# Designing a minibinder against a Gossypium RNase H type-1 domain-containing protein

The target is an RNase H type-1 domain-containing protein from Gossypium.

Target sequence: MSSKWLPPDRRAVKGNFDVAFYQHLKQCSSDVVIRNNLGLVMGSGVVLYSHVTDAFVAEALACNHAITFARDMGFRKVVVEGDSRTIIVKVQKGVLDRSAIGVYVKEIRIMALNFDYISFQHADRESNLVPHTIARMVSK

Starting binder sequence: DLKEKKKKLLKRLIKRFGKMRKMMMAAIKKYKKAKDDGDDKAVKNARVVLEMLRDLLSDLKDEVDAIDDDDEGARELAKKVKRAMNRIDELLD

Predicted starting complex, target first:
């Protein structure tokens, strides 16, 4: 169960992102799923990035993927949610520093201006608030 | 350059339609399976997704129509968006 959920709004969606970082290959993959206010999947996407040598950059790319995917689909009221605390907190607070991800934080916040409503949430996957059912999830 | 800006916009809209069409096809498949299975709740859920996609396609149609002039690419995209919208309308009739 998410810690916060928007009031029911037919046009509001939640975009969840996950990232897998493969340091030895200098690659990452970003998975995004868009769900409507009833939890129904509207769409999903995967992007592979090359030349990624920093785990925090991988997280920033995945967050950027989620907001870009939602924009490209035409959604205007979005909650972006991910398990990457560092990027989520920096985007929430608007920290525009010279860190490895600062450029992406700036890009994400500029893109956020194109939405009627957008917020960023950290997903607490370590919580026992909602039992996990791993029904037929196969990593390969 | 105005010509370059219009080219970038059209390319972005084509990409958006491709994603919407992929989601529409998946939603149509779920809708037909739910109807074949007699699963009324799944039919209702798939209808909601299709109606939202139809709304998004209508928004896309408006953006494509705003690319005025005789841009052949914009005209072809508008036709494809319209056919997708009609497909949803006929399915949910």
């Amino acid at each position: 169960m998410s810690s916060k959920w928007l009031p029911p709004d037919r046009r509001a969606v939640k975009g969840n992102f996950d990232v897998a970082f493969y340091q030895h290959l200098k690659q990452c993959s970003s998975d995004v799923v868009i769900r409507n206010n009833l939890g129904l999947v509207m769409g999903s996407g995967v992007v592979l990035y090359s030349h990624v040598t920093d785990a925090f950059v991988a997280e920033a790319l995945a967050c950027n993927h989620a907001i870009t995917f939602a924009r490209d689909m035409g959604f205007r009221k979005v909650v972006v949610e991910g398990d990457s605390r560092t990027i989520i907190v920096k985007v929430q607070k608007g920290v525009l520093d010279r860190s490895a991800i600062g450029v992406y934080v700036k890009e994400i916040r500029i893109m956020a201006l194109n939405f009627d409503y957008i917020s960023f949430q950290h997903a607490d996957r370590e919580s026992n608030l909602v039992p996990h059912t791993i029904a037929r999830m196969v990593s390969k | 350059d105005l010509k370059e800006k219009k080219k970038k916009l059209l390319k972005r809209l084509i990409k958006r339609f491709g994603k919407m069409r992929k989601m529409m096809m998946a939603a149509i498949k779920k809708y037909k399976k739910a109807k074949d299975d007699g699963d009324d709740k799944a039919v209702k859920n798939a209808r909601v997704v299709l109606e939202m996609l139809r709304d998004l396609l209508s928004d896309l149609k408006d953006e494509v129509d705003a690319i005025d002039d005789d841009d052949e690419g914009a005209r072809e995209l508008a036709k494809k968006v319209k056919r997708a919208m009609n497909r949803i309308d006929e399915l949910l009739d």

Every structure and every effect on binding described here comes from calculation, not from experiment.

1. M23Y, in the binder's first helix, is predicted to improve binding. The starting design has no reliable placement on the target, whereas here Y23 rests against target G43, F69 and M73 and hydrogen-bonds to the backbone of S44. Glycine leaves room at a protein surface, and a flat ring plausibly fills that room while reaching the hydrophobic side chains nearby. This variant becomes the baseline, the design that the next mutation is made in and judged against.

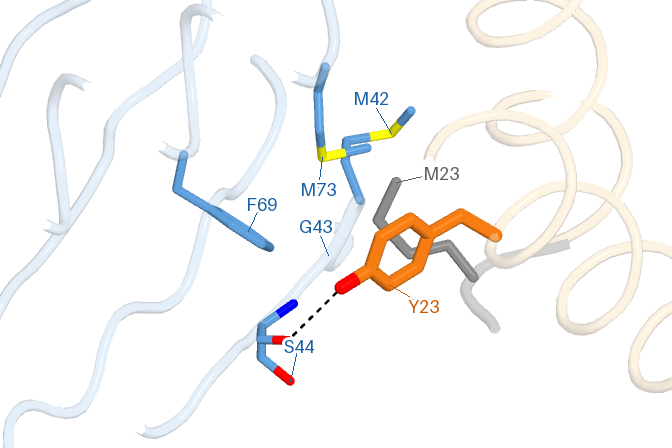
M23Y beside target M42, G43, S44, F69 and M73, with the old side chain in gray, the new one in orange and target residues in blue. In every panel, a dashed line is a polar contact in that particular model; only those that persist from model to model count as bonds in the text.

2. L56A, in the second helix, is strongly disfavored by the calculation. In the baseline, L56 lies against target F75; with alanine there, the binder can no longer be placed with confidence. A methyl group is probably too short to preserve this hydrophobic contact, and leucine stays.

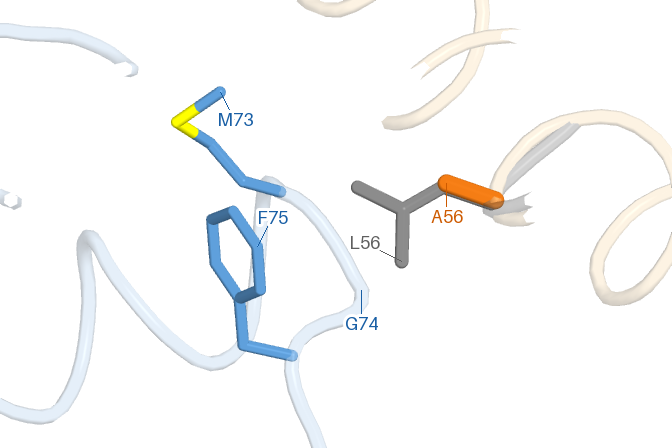
L56A overlaid on the baseline pose, near target M73, G74 and F75.

3. With R16L in the first helix, the design is expected to be a much weaker binder. R16 lies along target D72 and M73, and the leucine variant has no well-defined binding position. A purely hydrophobic side chain may be a poor match for this partly charged patch. The baseline is unchanged.

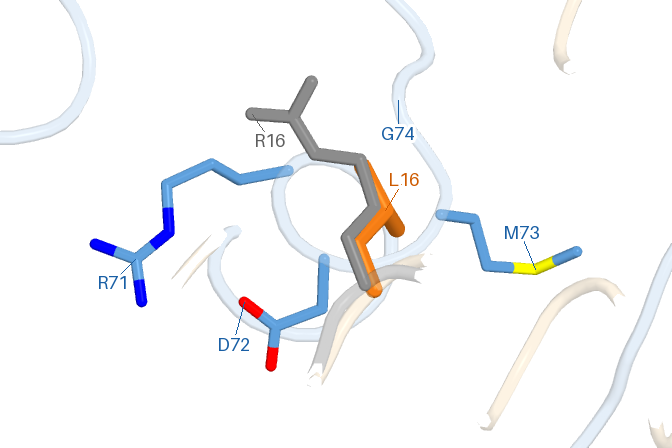
R16L overlaid on the baseline pose, near target R71, D72, M73 and G74.

4. D55E and D59K, both in the second helix, are predicted to impair binding severely. Binder D55 forms a salt bridge with target R10 and touches R11, while binder D59 pairs with that same R11. The variant loses any dependable pose and is dropped. Lysine facing arginine is the likely problem, since it turns attraction into repulsion, but the longer acid at 55 could contribute.

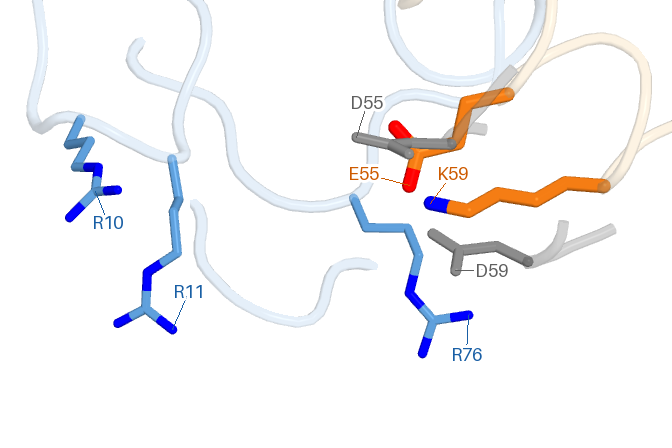
D55E and D59K with target R10, R11 and R76.

5. The R16Q variant is predicted to bind far more tightly. Where arginine leaned on target D72 and M73, glutamine only grazes R71, D72, M73 and G74, so closer packing does not explain the gain. Perhaps glutamine removes a positive charge near target R71 while staying polar, as leucine did not. R16Q joins M23Y in the baseline.

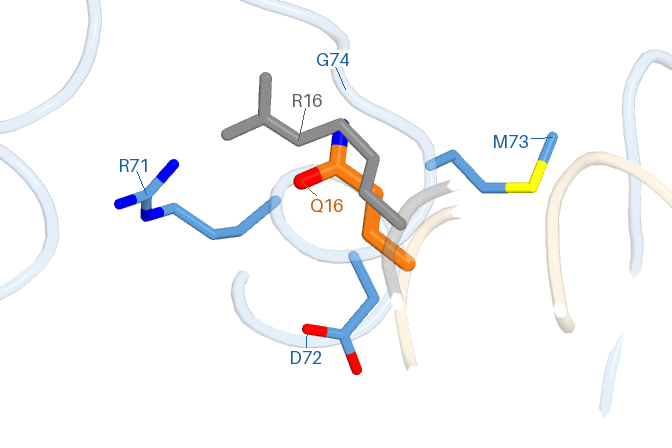
R16Q alongside target R71, D72, M73 and G74.

6. Combining K19Q and Y23R in the first helix gives a variant that is far inferior by the score. Q19 still touches target D72 but lacks lysine's salt bridge to it and its contact with M73. R23 still reaches target F69 and M73 but gives up G43 and the hydrogen bond to S44. A new hydrogen bond from binder Q16 to the backbone of target R71 evidently does not compensate. Either mutation could be responsible, and neither is kept.

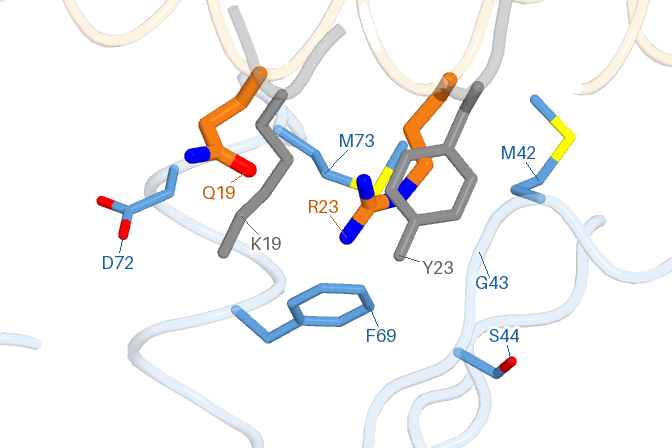
K19Q and Y23R with target G43, S44, F69, D72 and M73.

7. Q16N together with V48M is heavily disfavored by the calculation. In the baseline, Q16 skims target R71 through G74, and V48, in the second helix, sits against the target's loop residues L38 and L40. The variant yields no trustworthy complex to inspect. Methionine may be too long for the space by the leucines, or the shorter amide at 16 may matter. Both mutations are discarded.

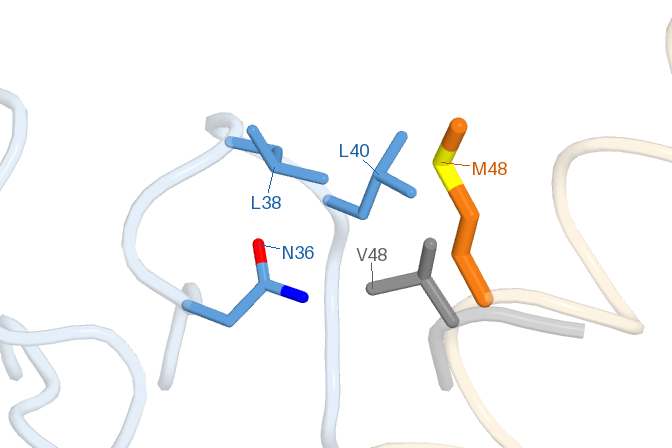
V48M near target N36, L38 and L40.

8. A variant carrying V48L and D59W is predicted to bind much more weakly. It enlarges the side chain facing target L38 and L40 and removes the acid paired with target R11, and its placement becomes uncertain. Crowding and the lost salt bridge are both reasonable explanations, and this pairing cannot separate them. The baseline stands.

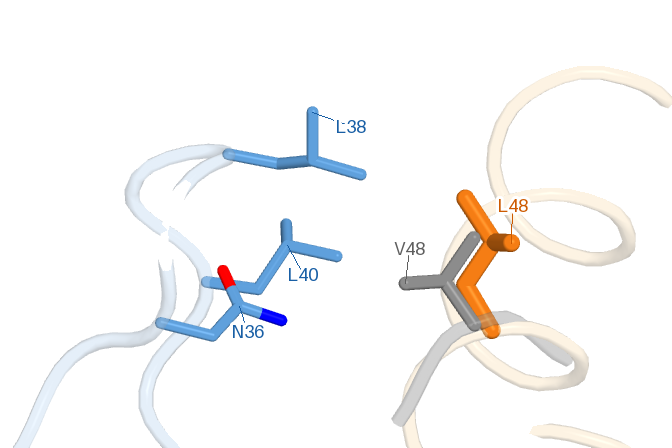
V48L near target N36, L38 and L40.

9. D59E alone is predicted to impair binding greatly. Glutamate keeps the salt bridge with target R11, yet binder V48 loses target L38, and binder M52 loses target R11 and F75. The extra methylene may preserve the charge pair only by shifting the helix or the arginine, at the expense of packing elsewhere. Even a conservative substitution can be costly, and D59 is retained.

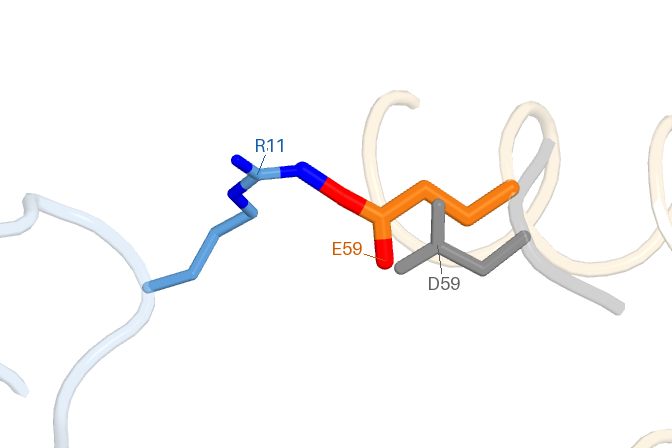
D59E and target R11.

10. E51D with M52D, in the second helix, leaves predicted binding about the same. E51 had a salt bridge with target R10, whereas D51 makes no lasting contact. M52 touched target R10, R11, N36, M42 and F75; D52 keeps M42 and hydrogen-bonds to N36. That bond, and a negative charge near the arginines, might offset the losses, though the contacts do not fully explain such tolerance. The variant is not adopted.

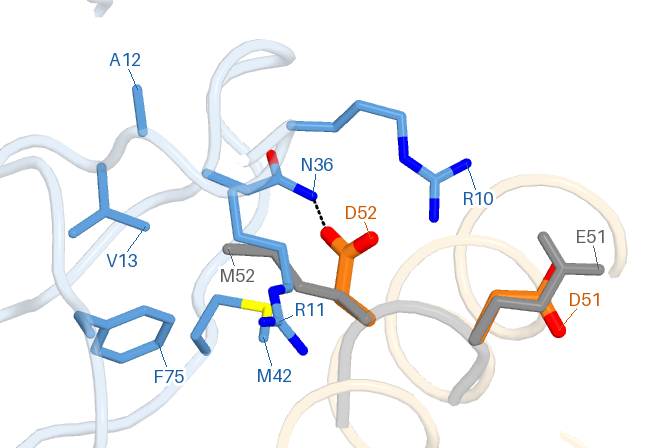
E51D and M52D among target R10, R11, N36, M42 and F75.

11. Y23W paired with N45S is roughly level with the baseline by the score. Tryptophan trades tyrosine's contacts with target G43 and F69 for M42 and F75, keeps M73, and hydrogen-bonds to the backbone of M42 instead of S44. In the second helix, S45 touches target L40 as asparagine did. Binder L56 gains target G74, but binder V48, V49 and M52 lose target L38, L40 and R10, respectively. The gains and losses appear to cancel, and the baseline stays.

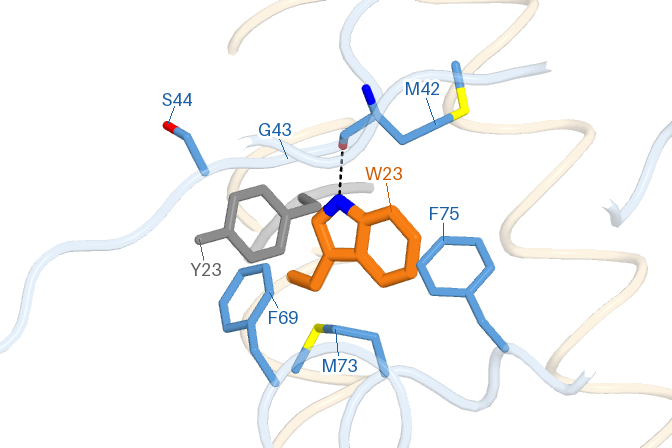
Y23W with target M42, G43, S44, F69, M73 and F75.

12. The variant with V48N and L56A is expected to be a far weaker binder. The side chains that met target L38, L40 and F75 are replaced by a polar one and a small one, and no convincing pose remains. L56A was already very damaging alone in variant 2, so this says little about asparagine at 48. Neither is carried forward.

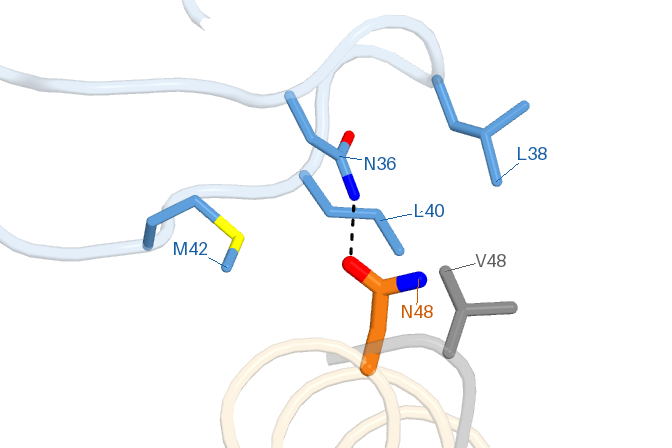
V48N near target N36, L38, L40 and M42.

13. Y23W, now with M52N, is disfavored by the calculation. W23 contacts target M42 and M73 with no backbone hydrogen bond, N52 keeps only target M42 among methionine's partners, and binder V48 loses target L38. Tryptophan was tolerated in variant 11, which casts suspicion on M52N or on the combination. Asparagine may surrender packing without the charge or the hydrogen bond that aspartate offered in variant 10. The baseline is kept.

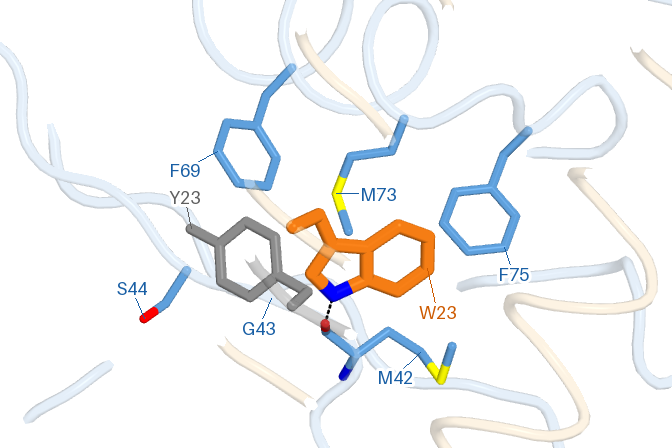
Y23W shown against target M42, G43, S44, F69, M73 and F75.

14. N45D plus M52F is predicted to bind more tightly. D45 touches target L40, just as N45 did. F52 retains target R11, N36, M42 and F75 and reaches V13, though it misses R10 in this model. A broad, rigid ring probably fills this largely hydrophobic site better than flexible methionine, but a contribution from the new charge at 45 cannot be excluded. Both mutations enter the baseline.

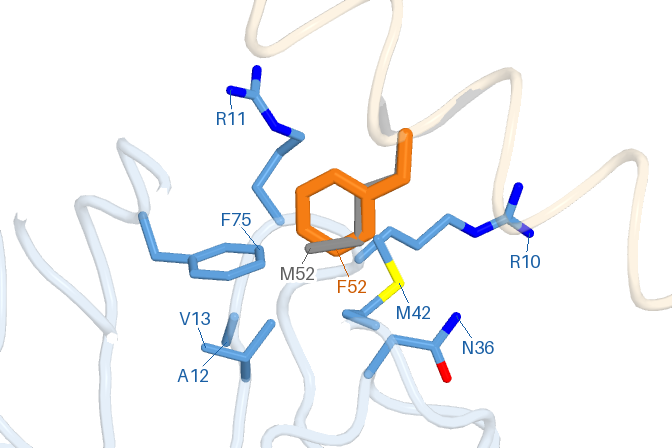
M52F among target R10, R11, V13, N36, M42 and F75.

15. Y23I and F52I together are far inferior by the score. The modelled binder leaves the surface around target M42, F69, M73 and F75 for a different pose, with I23 on target I110, L113 and N114 and I52 on target L113. Compact, beta-branched side chains apparently cannot stand in for both rings at once, and the variant is set aside.

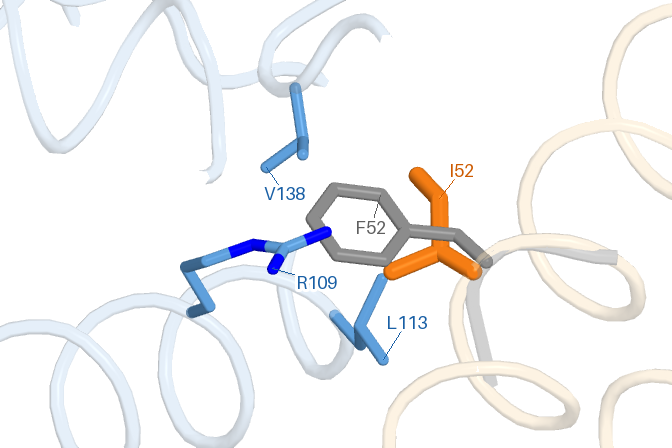
F52I near target R109, L113 and V138, with the baseline binder overlaid on the variant's pose.

16. K19L with Y23F is favored by the calculation. L19 keeps lysine's contacts with target F69, D72 and M73, without the salt bridge to D72. F23 keeps tyrosine's contacts with target G43, F69 and M73, without the hydrogen bond to S44. This suggests that the patch mainly rewards nonpolar coverage, since polar groups must shed water to bind and their bonds do not always repay that cost. The individual effects are unknown, and both mutations pass into the baseline.

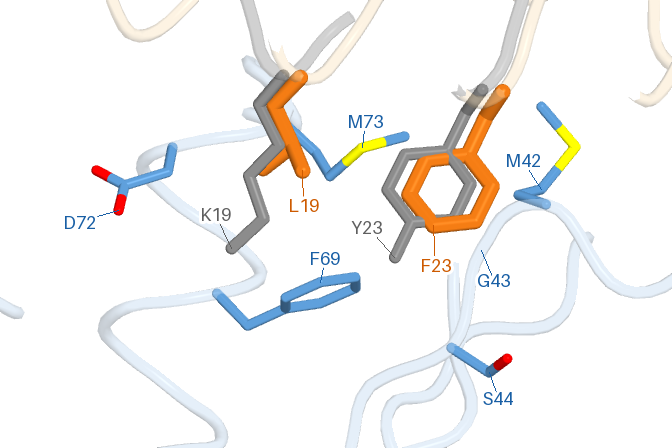
K19L and Y23F with target G43, S44, F69, D72 and M73.

17. Introducing F23L and F52L is predicted to impair binding sharply. L23 holds target G43 and M73 but no longer reaches F69. In the current baseline F52 touches target R10, R11, V13, N36, M42 and F75, of which leucine keeps only M42 and F75; binder V48 also loses target L38. As in variant 15, hydrophobicity alone seems not to replace the reach and flat shape of the rings. Both phenylalanines remain.

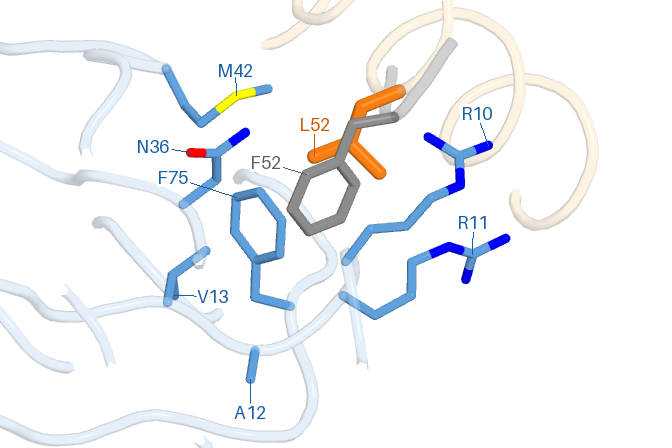
F52L among target R10, R11, V13, N36, M42 and F75.

18. With F52Y and E63Q, the design is expected to be a weaker binder. Y52 preserves most of phenylalanine's contacts and adds a hydrogen bond to the backbone of target R11, but loses R10. Binder position 63, further along the second helix, has no persistent target contact before or after. The cost of burying a hydroxyl is a plausible cause, although removing a negative charge at 63 could act at a distance. Neither mutation is kept.

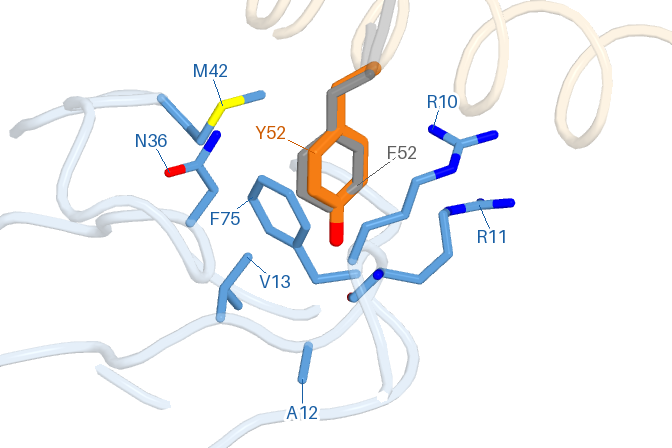
F52Y among target R10, R11, V13, N36, M42 and F75.

The best design overall is variant 16, which carries R16Q, K19L, M23F, N45D and M52F relative to the start. It is predicted to bind far more tightly than the starting design, and its interface is modelled with confidence.

Final binder sequence: DLKEKKKKLLKRLIKQFGLMRKFMMAAIKKYKKAKDDGDDKAVKDARVVLEFLRDLLSDLKDEVDAIDDDDEGARELAKKVKRAMNRIDELLD

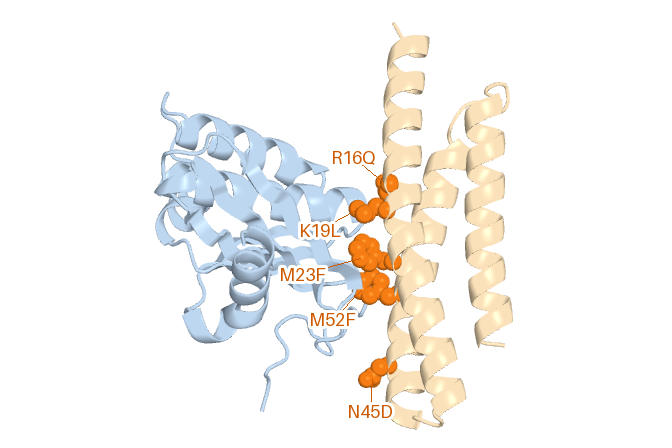
The whole final complex, with the target in pale blue, the binder in pale orange and the side chains that differ from the start as orange spheres.

Against this target, the predictions favor a hydrophobic center built around aromatic rings at binder positions 23 and 52. F23 covers target G43, F69 and M73, supported by binder L19 and M20, while F52 sits among target R10, R11, V13, N36, M42 and F75. Aliphatic side chains complete the surface: V48 on target L38 and L40, V49 and L53 on target M42, and L56 on target F75. At the edges, the calculation favors aspartates at 55 and 59, paired with target R10 and R11, and a neutral, polar glutamine at 16. Binder K15 supplies a salt bridge to target D72 in the final model.

The clearest things to avoid, each disfavored as a single mutation, are alanine at 56, leucine at 16 and glutamate at 59; arginine at 16 is also far inferior to glutamine by the score. Evidence from paired mutations is less certain, but the predictions argue against removing the acid at 59, putting a larger or polar residue at 48, and exchanging both rings for aliphatic side chains. An added hydrogen bond is no guarantee of better predicted binding here, and the most favored design has plain phenylalanine at both central positions.